# Reading the interface between a helical minibinder and a bacterial tail protein

The starting design was a 79-residue minibinder with two helices lying across the strands and neighboring loops of its target, a tail protein from a Gammaproteobacteria bacterium.

Target: MTLLDTNSVIRKYLTTASAETNPLIALVGGIANPRIYCPRLPENTILPAVGFFTRGGTSTPYIPDIPTPSVQFDCWAKDSATEKGSVVARNVYRKLYDALQGIQNIKVSIGGVDYYILSAREEVQGQDLVDNEIQNYFRVLTFFEIKVR

Starting binder: SEEEALEELYARHDEVYERYHPQMKEIQRELKEVQRERARNPSPATERRERELRRELRELMQRYRREVDRIYRRYLRRQ

Predicted complex (target, then binder):
Amino acid sequence: MTLLDTNSVIRKYLTTASAETNPLIALVGGIANPRIYCPRLPENTILPAVGFFTRGGTSTPYIPDIPTPSVQFDCWAKDSATEKGSVVARNVYRKLYDALQGIQNIKVSIGGVDYYILSAREEVQGQDLVDNEIQNYFRVLTFFEIKVR
Amino acid sequence: SEEEALEELYARHDEVYERYHPQMKEIQRELKEVQRERARNPSPATERRERELRRELRELMQRYRREVDRIYRRYLRRQ
């Protein structure tokens, strides 16, 4: 684990039970095995699930002067016997947004080291992708600015 | 090496991100302005403008995602 890797801090926050994250976690498999992955969904992932990846943060030392990382999130779902995948994907996105938007100074402990999510704010509203390569698969793409220390 | 391949992958992704992300943010800024205007004074003209901006943003994000997906698929195939 890269201790300066913002992806690990963000994942730990999203997969740790709290009032803010519980609704998202419940939608993506529950606390025992929340389906929140970085940088991409594993092949044949059970849906719904979230994939995310940080751009320009401390995990990208090659571009050292990016002061505020941008994190892209894909909220995935597929059609089932009881629910439309597009509706499920949008609901996952709403719960992701609720978990992140406006949080401040959240302590995240990994391996006995404390990190802090200083702030999180949506940069680009979630958009349903209209050109899916796989029939019955849906995703909502969004970008958040998330500052980690 | 595997570390060099991963660094190249991230560099390619960052190039695509930098090409698209400023455009996404500009459209998002315009969309926020129209949304505020509609909250104050709803009209068919501002409703049409909002729909157009939403479409433009979605199309831009779709293109971005397709390019990123291609980069990652090539990398994963070579693993």

The first helix ran from target F53 and R55 past F143 to V124 and Q125. The second also covered V124 and F143, and made salt bridges to target D74, E133 and R139. All structures and binding outcomes here were predicted by computer, and none was measured. Below, target residues are labeled as such, and all others belong to the binder.

## 1. M24→V

M24, in the first helix, rested against target V124 and F143. With valine there, predicted affinity decreased sharply, and no reliable binding pose emerged. Valine is shorter and suits helices less well, so it probably could not fill the space over this hydrophobic patch.

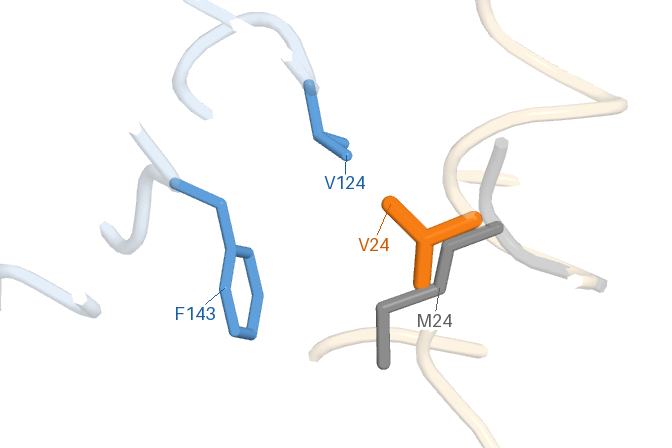
M24→V laid onto the earlier pose beside target V124 and F143, with the old side chain gray, the new one orange and target residues blue. In every panel, a dashed line is a polar contact in that particular model; the text follows the consensus of the predictions, so the two can differ.

## 2. K25→E

K25, next along the helix, only grazed target E123. Reversing its charge decreased predicted affinity and left the pose uncertain. Repulsion from target E123 is a plausible cause, since even a glancing neighbor can matter when it is charged.

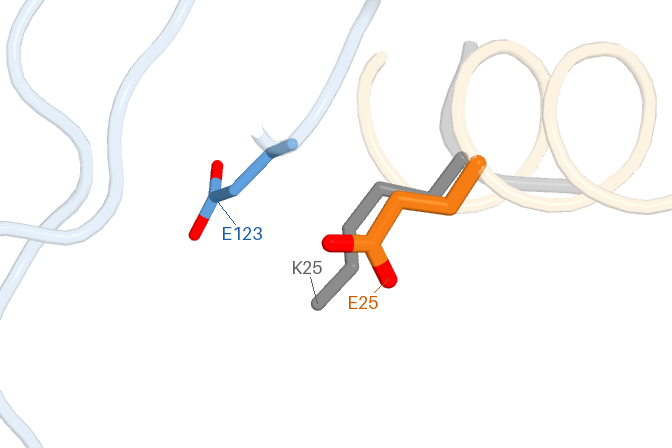
K25→E near target E123.

## 3. L57→Y/R65→L

In the second helix, L57 lay against target V124 and Q127. R65 touched target L129 and L141 and formed a salt bridge with target D74, while sitting close to the like-charged target R139.

The pair brought a large decrease in predicted affinity, with no dependable pose. Crowding by tyrosine or loss of the salt bridge could have been responsible, but this mutant could not separate them.

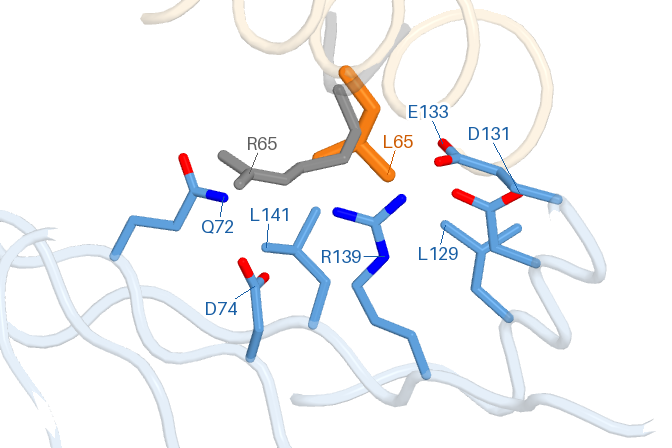
The R65→L edit among target residues including D74, L129, R139 and L141.

## 4. Q28→S

Q28, in the first helix, contacted target V124 and Q125, hydrogen bonding to both the side chain and backbone of the latter. Predicted affinity increased greatly with serine, making this the best design so far.

S28 kept the backbone hydrogen bond and the contact with target V124. K32 gained a salt bridge and a hydrogen bond to the backbone of target E122. In exchange, D14 lost its salt bridge to target R55, R65 left target L141, and K25 neared the like-charged target R121. The shorter side chain likely let the helix settle more snugly while still satisfying the target backbone.

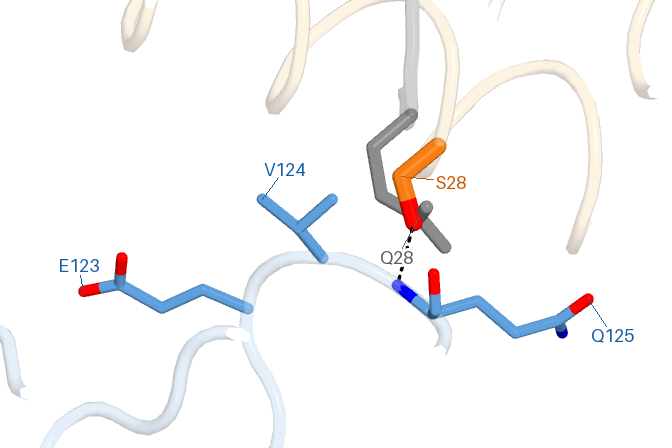
Q28→S beside target E123, V124 and Q125.

## 5. R54→K

R54, in the second helix, brushed target Q127. With lysine, predicted affinity was essentially unchanged, and the edit was not kept. K54 lightly touched target Q125 and Q127, suggesting a peripheral site where either long, positive side chain would do.

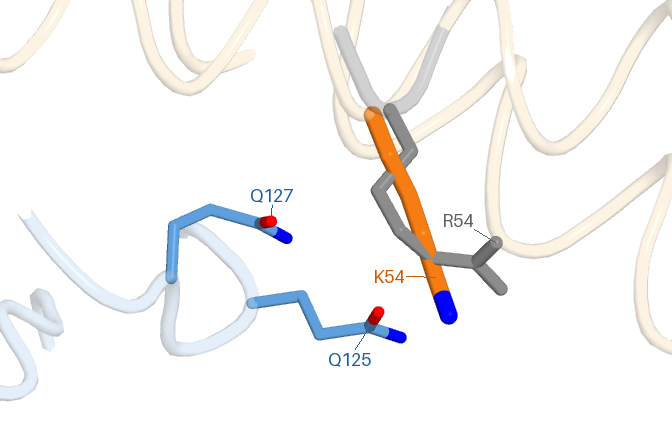
R54→K near target Q125 and Q127.

## 6. L57→W

L57 still sat against target V124 and Q127. Tryptophan decreased predicted affinity steeply, and the binder could not be placed reliably. Together with the earlier tyrosine mutant, this suggested too little room here for an aromatic ring.

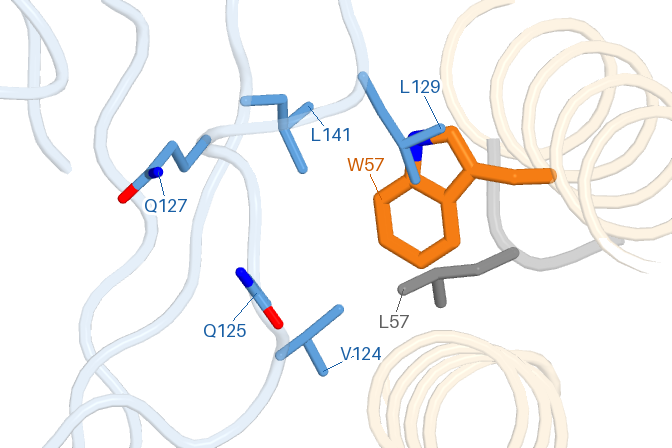
L57→W with nearby target residues including V124 and Q127.

## 7. Y17→H/I71→V

Y17, in the first helix, lay against target R55, S70 and F143 and hydrogen bonded to that serine. I71, in the second, had no consistent target contact.

Predicted affinity stayed about level, and neither edit was carried forward. H17 retained target R55 and F143 but lost target S70, while V71 remained off the interface. The ring contacts may have mattered more than the hydrogen bond.

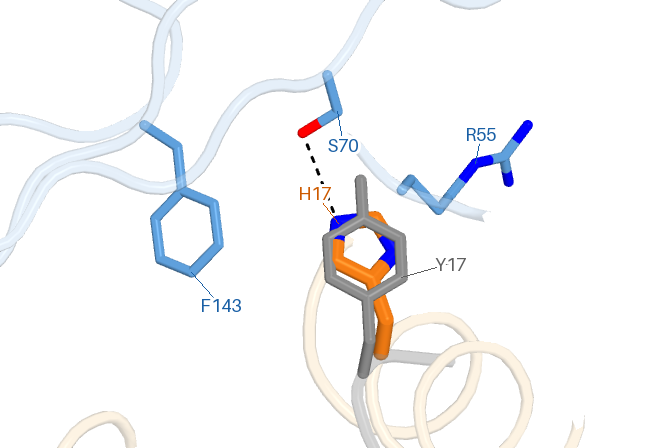
The Y17→H edit beside target R55, S70 and F143.

## 8. S28→I/D69→Y

S28 touched target V124 and bonded to the backbone of target Q125. D69, in the second helix, formed a salt bridge with target R139.

Predicted affinity decreased greatly, and the binder adopted a different pose. There, I28 met target V124 and Q127, and Y69 met target I66. Each edit removed a polar anchor and added bulk, so either could have displaced the binder.

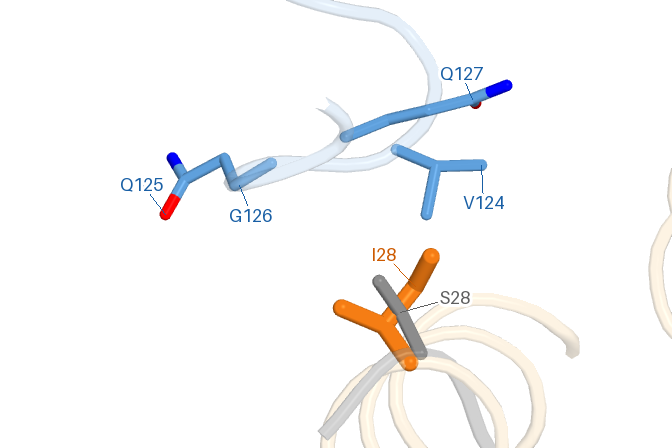
S28→I near target V124 through Q127, with the old binder laid onto the new pose.

## 9. M24→E

M24 continued to cover target V124 and F143. Glutamate caused a large decrease in predicted affinity, without a trustworthy pose. Burying a charge against nonpolar residues is costly. Since valine also fared badly, this site seemed to need both length and hydrophobic character.

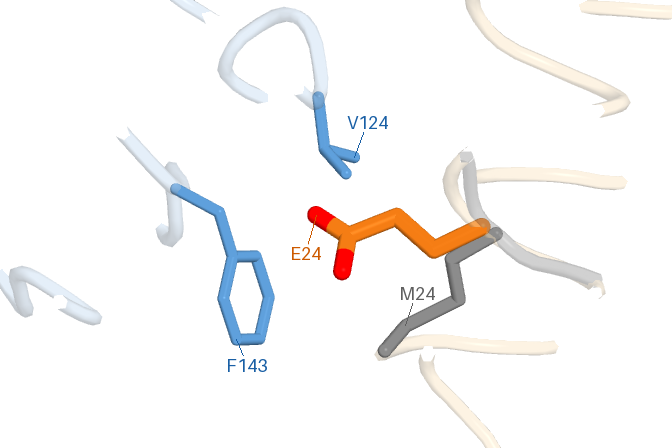
M24→E laid onto the earlier pose beside target V124 and F143.

## 10. M61→Y/Y64→M

M61, central to the second helix's binding face, contacted target V124, Q127, L141 and F143. Y64 lay against target F143 and Q72, hydrogen bonding to the glutamine.

Predicted affinity decreased heavily, and no clear pose was found. A rigid ring may not have fitted where methionine could bend, and M64 lacked tyrosine's hydroxyl. Neither edit was tested alone.

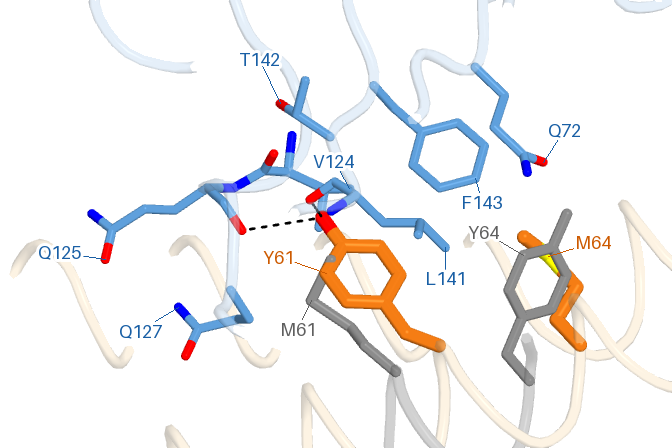
M61→Y/Y64→M among target residues including Q72, V124, L141 and F143.

## 11. Y10→L/S28→Y

Y10, early in the first helix, rested on target F53, while S28 held its place at target V124 and Q125. The mutant showed a large decrease in predicted affinity and no credible pose. Tyrosine at 28 would fit the pattern of larger residues faring worse than serine, though losing the aromatic ring at 10 might also have contributed.

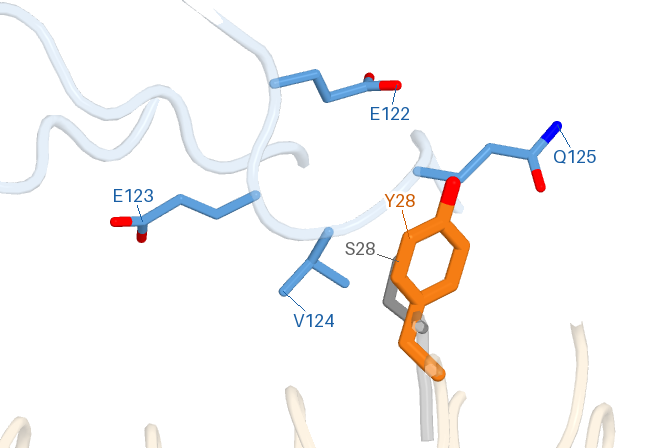
The S28→Y edit beside target E122 through Q125.

## 12. Q35→I

Q35, late in the first helix, hydrogen bonded to target Q125. With isoleucine, predicted affinity decreased. I35 made only faint contact with target Q125, which bonded to R54 instead. That replacement apparently did not make up for losing a polar partner at 35.

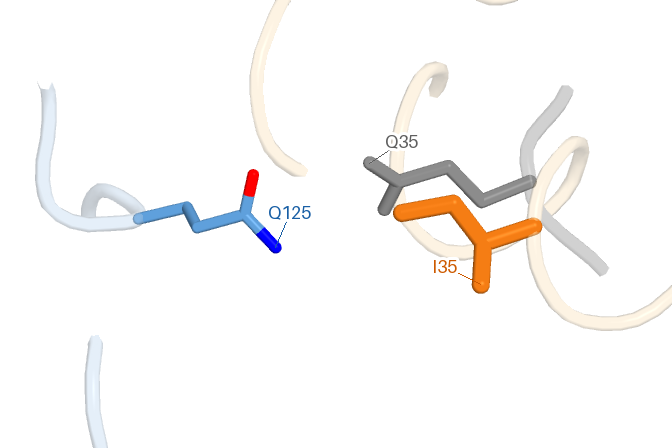
Q35→I next to target Q125.

## 13. S28→G

S28 offered a small contact surface to target V124 and a hydrogen bond to the backbone of target Q125. Removing its side chain decreased predicted affinity.

G28 made no lasting contact, M24 slipped off target V124, K32 lost its bond to the backbone of target E122, and K25 moved away from target R121. Smallness alone was evidently insufficient: serine's hydroxyl probably helped position the helix, and glycine may also have loosened it.

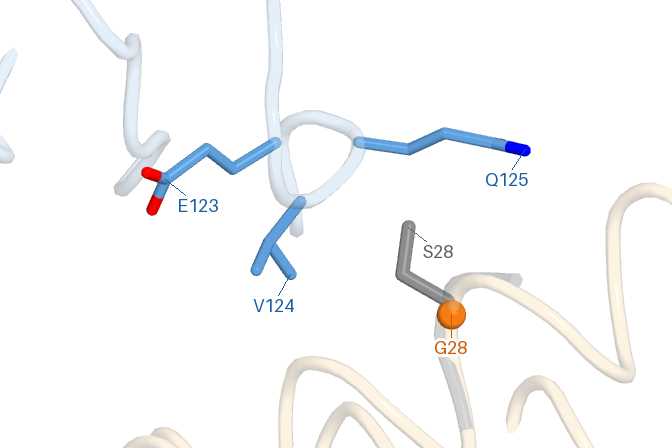
S28→G beside target E123, V124 and Q125.

## 14. Y72→W

Y72, late in the second helix, lay against target R40. Tryptophan increased predicted affinity and joined Q28→S in the best design so far.

W72 kept target R40 and also reached target P39 and F53, while R65 regained contact with target L141. This end of the interface seemed to have room for a broader ring, and proline and phenylalanine both make good partners for one.

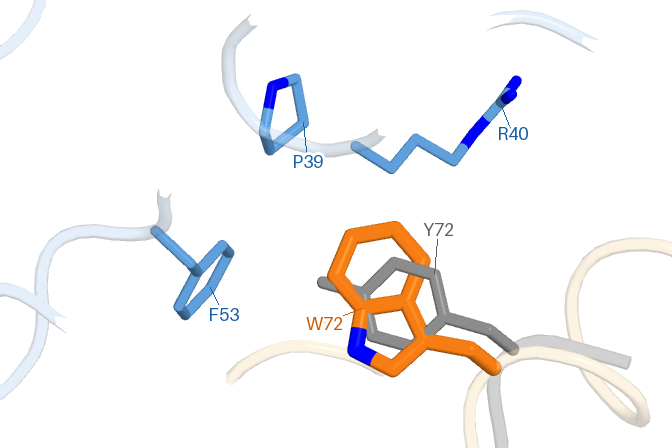
Y72→W with target P39, R40 and F53.

## 15. R65→A/V68→T

R65 touched target L129 and L141 and paired with target D74, but remained near the positive target R139. V68, a turn further along, had no persistent target contact. Predicted affinity increased, and both edits entered the best design so far.

A65 only skimmed target L129, R139 and L141, T68 made no consistent contact, and R73 now lay against target E133. Relief of crowding or repulsion may have outweighed the lost salt bridge, although neither edit can be credited alone. In hindsight, this made L57→Y the likelier problem in mutant 3, unless leucine at 65 was itself too bulky.

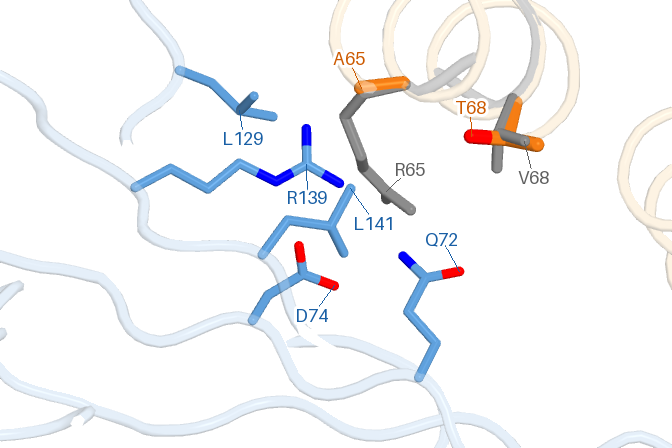
R65→A/V68→T with target Q72, D74, L129, R139 and L141.

## 16. L9→F/R74→D

Neither L9 in the first helix nor R74 in the second had regular contact with the target. Predicted affinity hardly moved, and the pair was not retained. Both new residues stayed off the interface, which likely explains the tolerance. Elsewhere, the T68 backbone gained a hydrogen bond to target R40, and W72 lost contact with target F53.

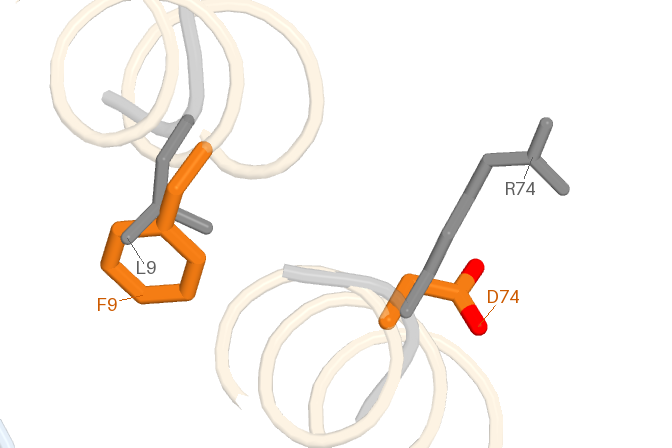
L9→F/R74→D, with no target residue close enough to be drawn.

## What this target wants from a binder

The best design overall came from mutant 15 and carried Q28→S/R65→A/V68→T/Y72→W. Its predicted affinity was far higher than the starting design's, and its interface was modelled with confidence.

Final binder: SEEEALEELYARHDEVYERYHPQMKEISRELKEVQRERARNPSPATERRERELRRELRELMQRYARETDRIWRRYLRRQ

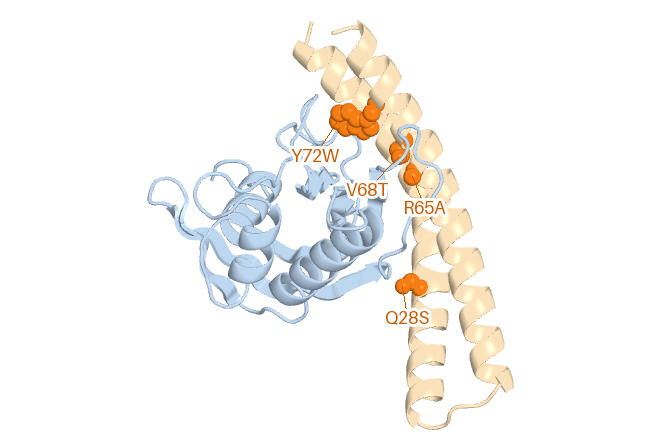
The final complex, with the target pale blue, the binder pale orange and side chains that differ from the start shown as orange spheres.

The predictions favored a close-fitting hydrophobic center around target V124, L141 and F143, supplied by M24, L57, M61 and Y64. Position 24 preferred a long nonpolar side chain, and 57 preferred leucine to aromatic bulk. The evidence for 61 and 64 came only from a paired edit.

Along target E122 to Q125, they favored a small hydrogen-bonding serine at 28 and a polar glutamine at 35, with K32 providing a salt bridge. At the other end, tryptophan at 72 suited target P39, R40 and F53, while either tyrosine or histidine served at 17. Alanine at 65 did well together with threonine at 68, and D69 and R73 kept their salt bridges to target R139 and E133.

The predictions argued against shortening or charging position 24, enlarging 57, placing an acid at 25, or making 35 hydrophobic. At 28, glycine was disfavored, and so were bulky residues, though isoleucine and tyrosine were seen only alongside other edits.